Scientist: What sort of surface does this 68-residue minibinder cover? Its target is an Actinomycetes protein of the polyketide cyclase / dehydrase and lipid transport family.

Target: MTHVYRFRSQWRLDASAPEVYEALRDVAAYPRWWRQVRSAEQLDDESGEISCRSFLPYTLRFVATRDIEDPIGLRLRAHLKGDLNGFSEWNVAAQDPAGTTATFVEEVTLGNPMLRRISAVTRPVMVANHSAMMRSGERGLQALLDRADRAAPE

Starting binder: MKKKLEDMTAKELLKAMKKNAYKQAEEDMGDEDEGDDNRFYFYDGKPFSSFKELLEYIFDEAEKALNQ

The predicted pose of the binder on its target:
């Protein structure tokens, strides 16, 4: 009965794979570059509370708990609980001849019973909402990485 | 704080989401993004050349579904 949203998106970034991995690992900084991420506050060594606002007239809040943090394989995965329940995952890879691909996978259900009850009407809107967030995040991260590159002495 | 999510009708929620979606598209894309990329959005087997066109299609379909 509960609909599961399954998303897969890919970002292409003009930055090295280690730089992209480290930016994505630093979830506390997400509000600085990802417009729809309103806050990201650490709760303990393994988890933080994330709030997001996009199409819904409501701020979604959930706890993200570290599942995988693989700096060699460039893979990041978190378990999500709250207004979103499931997981999200980044896989980062250097792209030939230059740049980096970051692949995002997310599988979640909505925690709010009202939203679940009317999901037949709202499913396509939530898909568009995801697309908007991913477009905005790709542009925001690229801008952050461009600023960091300009500040670095070479 | 105006109206709780659980107190909204489906029609009220869809209207609010539509308003926010168009506002967000305008804020995130801006004038400098119009006609700038070879971006295509695919939904329901159909290509859309702009995110605003995709939103128009999606909200029209959601409104039709609500009225059935």
């Amino acid at each position: 009965m509960t609909h599961v949203y399954r998303f897969r998106s890919q970002w292409r970034l003009d930055a090295s794979a280690p730089e992209v991995y480290e930016a994505l690992r630093d979830v506390a900084a997400y509000p600085r570059w990802w417009r729809q991420v309103r806050s990201a506050e650490q709760l303990d060594d393994e988890s933080g509370e994330i709030s997001c606002r996009s199409f819904l007239p409501y701020t979604l809040r959930f706890v993200a708990t570290r599942d995988i943090e693989d700096p060699i394989g460039l893979r990041l995965r978190a378990h999500l609980k709250g207004d979103l329940n499931g997981f999200s995952e980044w896989n980062v890879a250097a792209q030939d001849p230059a740049g980096t691909t970051a692949t995002f996978v997310e599988e979640v259900t909505l925690g709010n019973p009202m939203l679940r009850r009317i999901s037949a009407v709202t499913r396509p809107v939530m898909v568009a909402n995801h697309s908007a967030m991913m477009r905005s995040g790709e542009r925001g991260l690229q801008a952050l990485l461009d600023r960091a590159d300009r500040a670095a002495p070479e | 704080m105006k109206k709780k999510l659980e107190d909204m009708t489906a029609k009220e929620l869809l209207k609010a989401m539509k308003k926010n979606a168009y506002k967000q598209a305008e804020e995130d894309m801006g004038d400098e993004d119009e006609g700038d990329d070879n971006r295509f959005y695919f939904y329901d087997g159909k290509p859309f050349s702009s995110f605003k066109e995709l939103l128009e299609y999606i909200f029209d379909e959601a409104e039709k579904a609500l009225n059935q």

Colleague: It covers a largely hydrophobic patch of target loop and helix, including F55, P57, I118, V121 and V125, bordered by arginines such as R35, R135 and R139. All structures and binding effects here are computed, not measured.

Scientist: Tell me what L13E does to affinity for the target.

Colleague: It lowers predicted affinity sharply. L13, in the binder's first helix, rests against target P57 and I118, and with glutamate no reliable pose emerges. Burying a charge among those nonpolar groups is probably too costly.

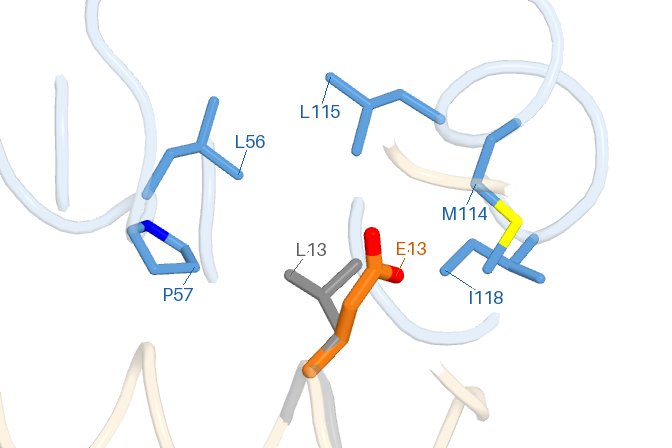
L13E, laid onto the earlier pose near target P57 and I118, with the old side chain gray, the new one orange and target residues blue. In every panel, a dashed line is a polar contact in that particular model; only those that persist from model to model count as bonds in the text.

Scientist: Suppose L5M/R39K were introduced. What would happen to binding?

Colleague: Probably little change. Both sit in binder loops. M5 keeps leucine's contact with target Y58 and adds P57, which binder L13 loses. K39 trades arginine's uneasy closeness to target R135 for a salt bridge with E138, without a net gain for the pair.

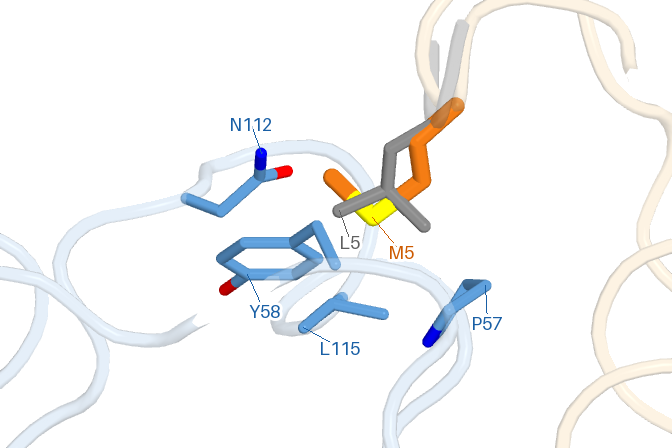
L5M beside target P57 and Y58.

Scientist: True or false: with F51V, the binder no longer binds as well as the best design so far.

Colleague: False; it is predicted to bind about as well. In the second helix, valine still touches target F55 and A132, giving up S131. A smaller hydrophobic side chain seems sufficient.

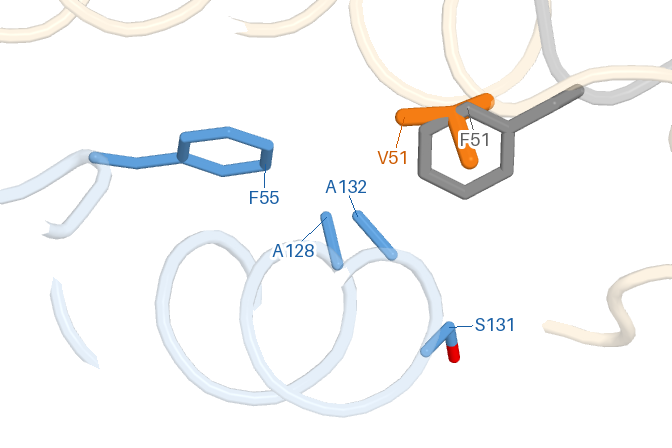
F51V near target F55, S131 and A132.

Scientist: True or false: A21Q changes binding very little.

Colleague: True, as modelled. Glutamine lies against target F55 just as alanine does in the first helix. Its flexible side chain presumably fits without adding much.

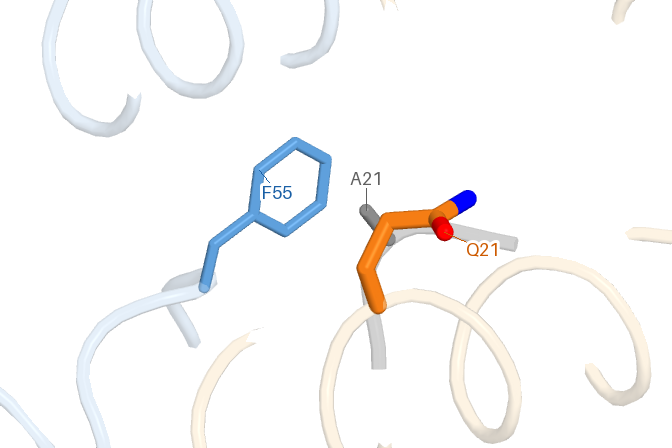
A21Q beside target F55.

Scientist: What does F51D do to affinity?

Colleague: It lowers it, by prediction. Aspartate forms a salt bridge with target R135 but loses phenylalanine's contacts with F55, S131 and A132. Since valine is tolerated, the likely problem is charge replacing hydrophobic contact, more than smaller size.

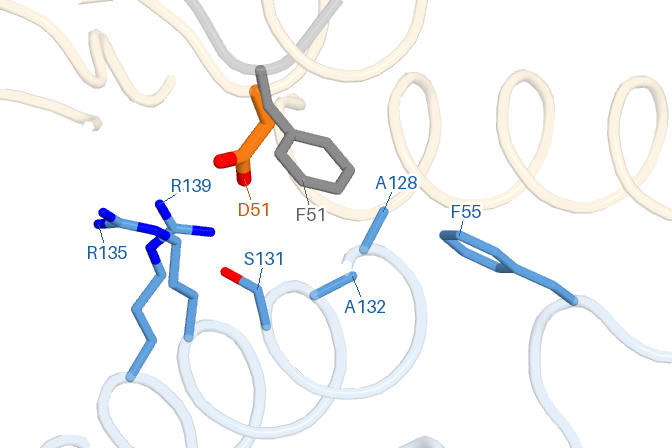
F51D near target F55, A132 and R135.

Scientist: What if the candidate carries A21Y/Y43M?

Colleague: Binding would probably weaken. Originally A21 touches target F55 and the loop residue Y43 touches target P124, but this candidate cannot be placed with confidence. A rigid ring at 21 might crowd F55, though either change could be responsible.

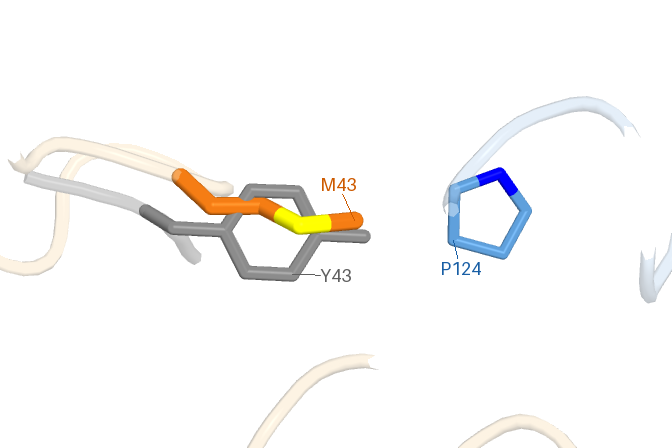
Y43M beside target P124.

Scientist: True or false: A21V/F51I falls short of the best design so far.

Colleague: True; it is expected to bind less well. V21 still meets target F55, and I51 retains F55, S131 and A132. Nearby, however, binder L13, M17 and N20 lose contacts with the target's F55–P57 loop. The branched side chains may shift the fit, but I can't separate their effects.

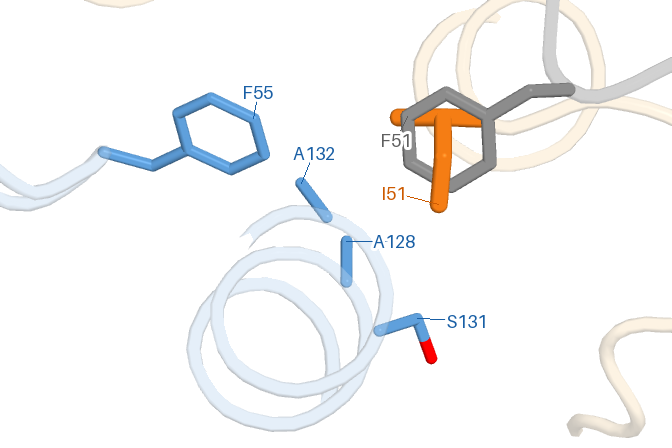
F51I near target F55, S131 and A132.

Scientist: True or false: L66I makes hardly any difference.

Colleague: True, in the prediction. At the end of the second helix, leucine and isoleucine offer similar hydrophobic bulk, and both touch target V121.

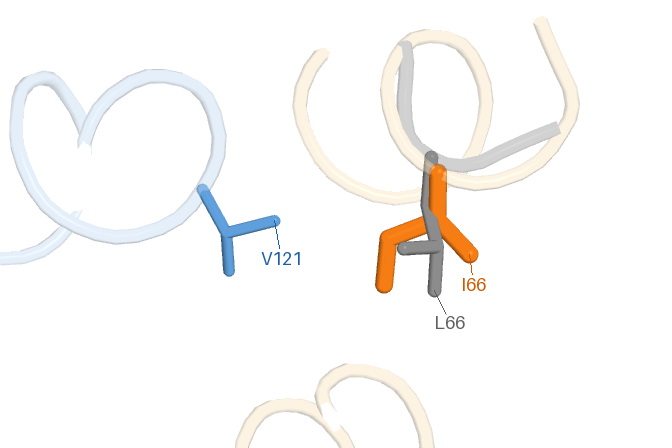
L66I beside target V121.

Scientist: Tell me what R39E does to affinity.

Colleague: It leaves predicted affinity about the same. Glutamate replaces a like-charge encounter with target R135 by a salt bridge. That sounds favorable, but ion pairs on a loop may earn little when water competes for both partners.

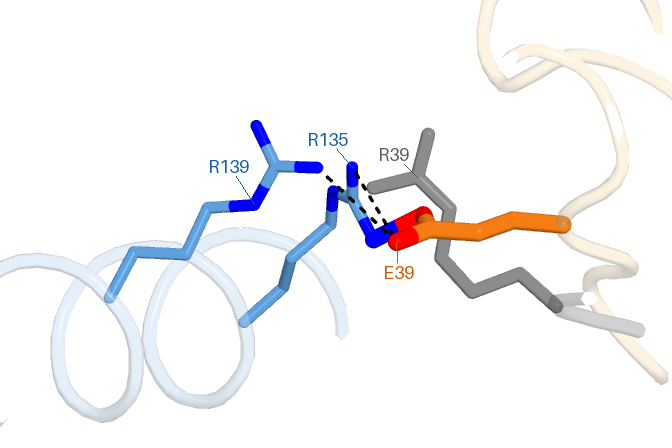
R39E near target R135 and R139.

Scientist: Suppose A62Y were introduced. What then?

Colleague: Binding would likely weaken. This second-helix alanine only grazes target V121 and V125. Tyrosine touches A120, V121 and P124 and hydrogen-bonds to the A120 backbone. Those extra contacts don't explain the loss; perhaps the ring is too bulky where the helices meet.

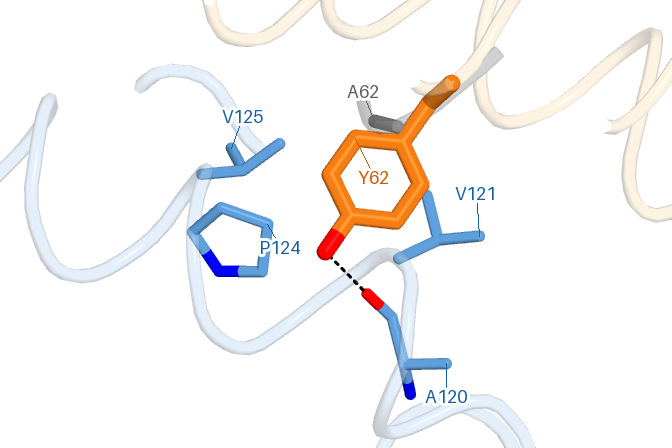
A62Y near target A120, V121, P124 and V125.

Scientist: True or false: Y43R leaves the binder binding less well.

Colleague: False; modelled binding is about equal. Arginine only brushes target P124, where tyrosine makes firm contact. Meanwhile binder F40 gains contacts with target W11 and M134, which may compensate.

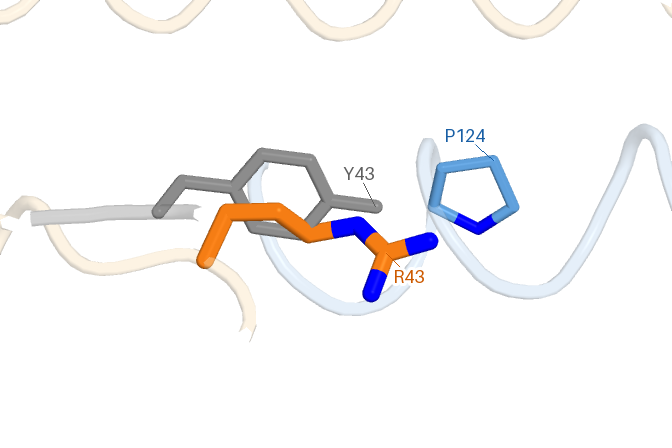
Y43R beside target P124.

Scientist: True or false: D28E/D36E changes binding very little.

Colleague: False; predicted binding improves greatly, making this the best design so far. D28, in the first helix, has a salt bridge with target R35 and a hydrogen bond to Q36. The longer E28 keeps those, adding a salt bridge with R135 and a hydrogen bond to S136. In the loop, D36 skims target R135, while E36 has no lasting contact in this model. Extra reach at 28 is a plausible cause, but neither change is tested alone.

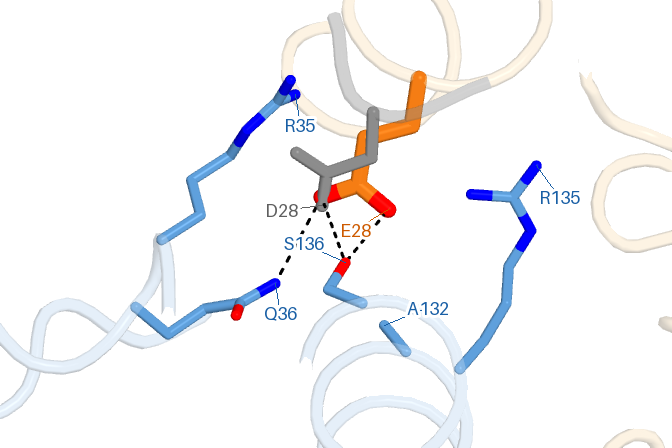
D28E among target R35, Q36, R135 and S136.

Scientist: Keeping both, what does G35E do to affinity?

Colleague: It leaves computed affinity essentially unchanged. Neither glycine nor glutamate at this loop position holds a contact with the target, so the added charge apparently finds no partner.

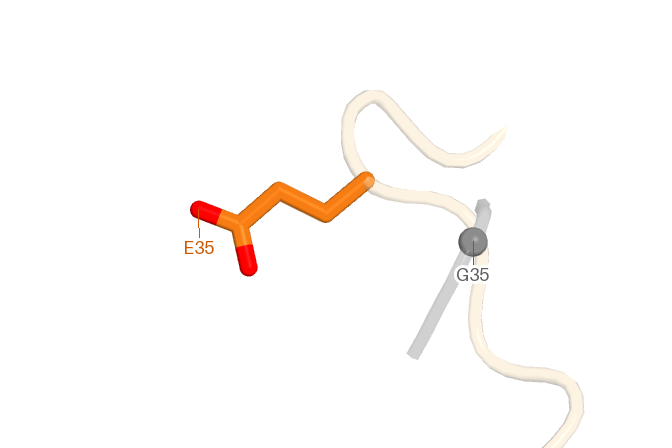
G35E, with the old binder laid onto the new pose and no target residue close enough to draw.

Scientist: What would happen with L5I?

Colleague: Binding would likely improve, so it joins D28E/D36E in the best design so far. L5 touches target Y58 and L115, whereas I5 touches P57 and Y58. Binder L13 regains target I118, and binder N20 gains a hydrogen bond to the L56 backbone, although A10 and A16 lose contacts. Methionine also reaches P57 in L5M/R39K without benefit, so isoleucine's branched shape may matter more, perhaps by reseating the first helix.

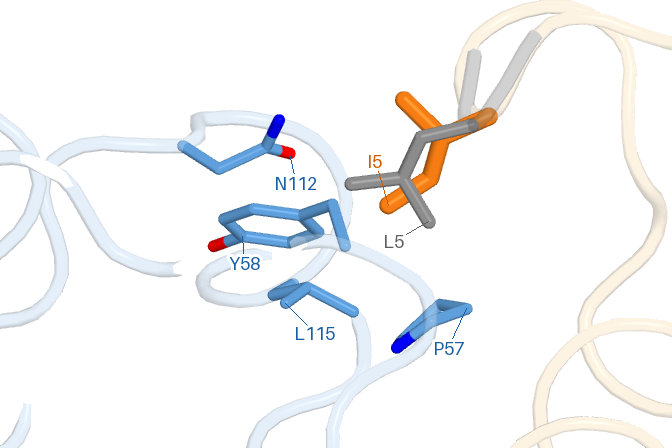
L5I near target P57, Y58 and L115.

Scientist: True or false: adding G35E/A62L weakens binding.

Colleague: True, it is predicted to bind less well. E35 again finds no partner. L62 adds target P124 to alanine's V121 contact, while binder D33 loses its salt bridge with target R135. G35E alone is neutral on the preceding design, so suspicion falls on leucine: like tyrosine, it may be too large here.

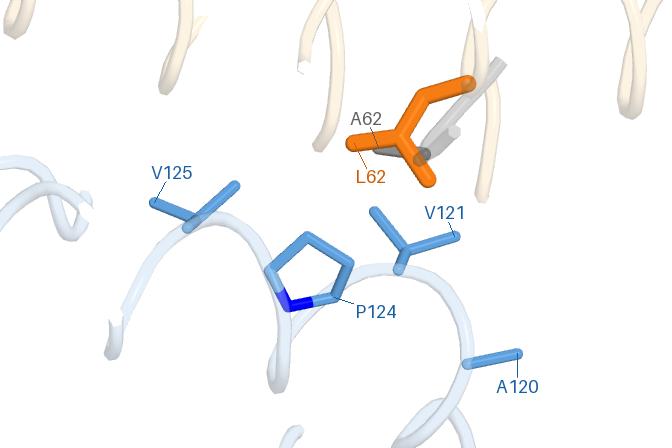
A62L near target V121 and P124.

Scientist: True or false: I58M has little effect.

Colleague: False; modelled binding deteriorates. I58, in the second helix, sits against target P124, V125 and A128. Methionine exchanges V125 for V127, and binder N20 loses its hydrogen bond to target L56. The compact, branched isoleucine probably fills this spot better.

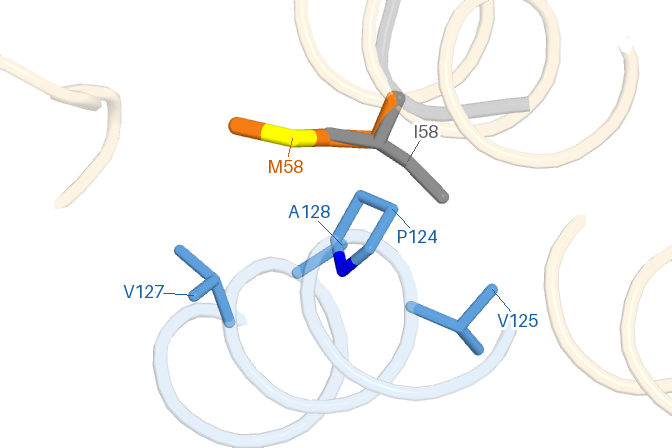
I58M among target P124, V125, V127 and A128.

Scientist: Tell me what E28D/F40L does to affinity.

Colleague: It lowers predicted affinity steeply. In the best design so far, E28 contacts target R35 and Q36 and forms a salt bridge with R53; aspartate has only a salt bridge with R35. The loop residue F40 nestles against target W11, M134, R135 and E138, with a backbone hydrogen bond to S131, and leucine keeps none of this. Lost reach and a lost ring could both contribute.

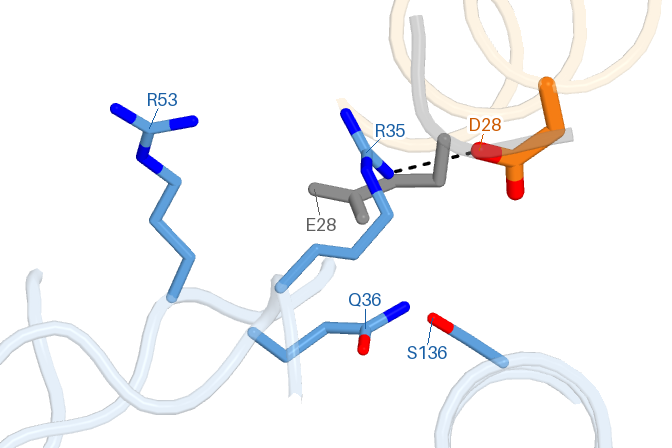
E28D near target R35, Q36 and R53.

Scientist: Suppose Y41Q were introduced. How would it fare?

Colleague: Binding would probably weaken. This loop tyrosine hydrogen-bonds to target R135. Glutamine can make hydrogen bonds too, but holds no contact here, perhaps because it lacks the ring's reach and rigidity.

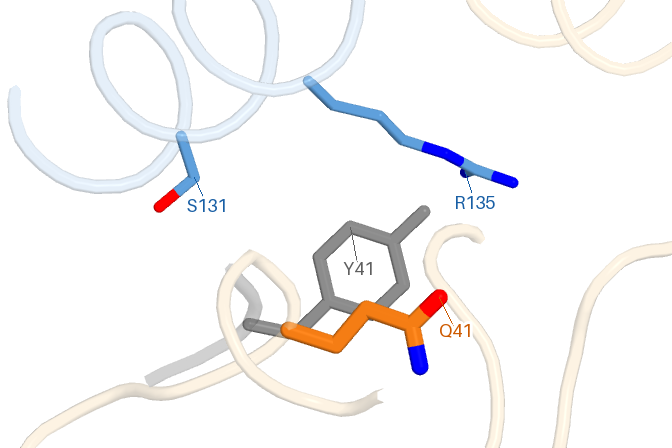
Y41Q near target S131 and R135.

Scientist: True or false: with N20D/E34Q, the binder no longer binds as well.

Colleague: True; it is predicted to bind far less well. N20, in the first helix, touches target F55 and hydrogen-bonds to the L56 backbone. Aspartate, which lacks the amide's hydrogen donor, pairs with target R53 instead. In the loop, neutral Q34 loses glutamate's salt bridge with target R139. Either loss, or both, could explain the drop.

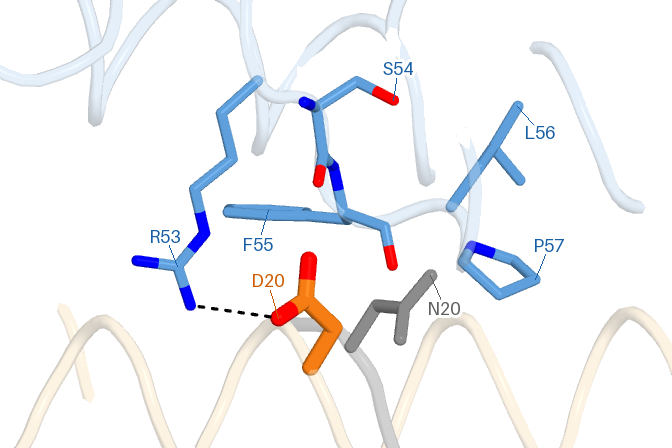
N20D near target R53, F55 and L56.

Scientist: Which design comes out best overall?

Colleague: The one carrying L5I/D28E/D36E. It is predicted to bind far better than the start, with a confidently modelled interface.

Final binder: MKKKIEDMTAKELLKAMKKNAYKQAEEEMGDEDEGEDNRFYFYDGKPFSSFKELLEYIFDEAEKALNQ

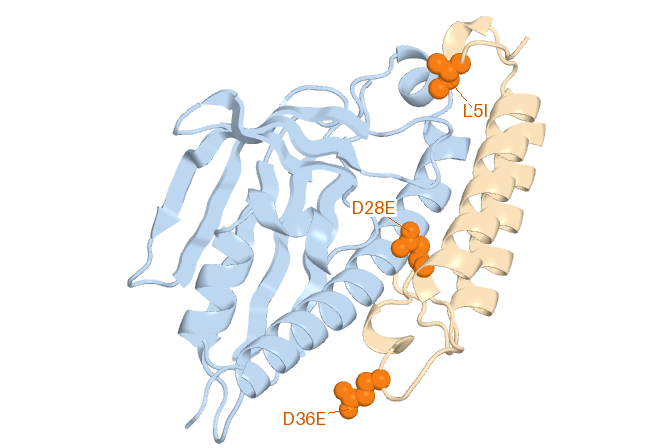
The final complex, with the target pale blue, the binder pale orange and side chains that differ from the start as orange spheres.

Scientist: So what does this target want from a binder?

Colleague: The predictions favor well-fitted hydrophobic side chains over its nonpolar patch: binder I5 against target P57 and Y58, L13 against I118, I58 against P124, V125 and A128, and phenylalanine or valine at 51 against F55. Binder position 62 does best as a small alanine.

Around that patch, they favor acidic side chains facing the target's arginines. Binder E28 reaches R53, while E34 and E36 pair with R139 and R12 in the final model. They also favor keeping binder Y41 by target R135, F40 against W11 and M134, and N20 by the L56 backbone. The evidence for 20, 28, 34, 36 and 40 comes only from paired changes.

Binder positions 35, 39, 43 and 66 appear to allow some freedom. The predictions argue against acidic residues at 13 or 51, bulk at 62, methionine at 58, and assuming that a new salt bridge or extra contact means tighter binding.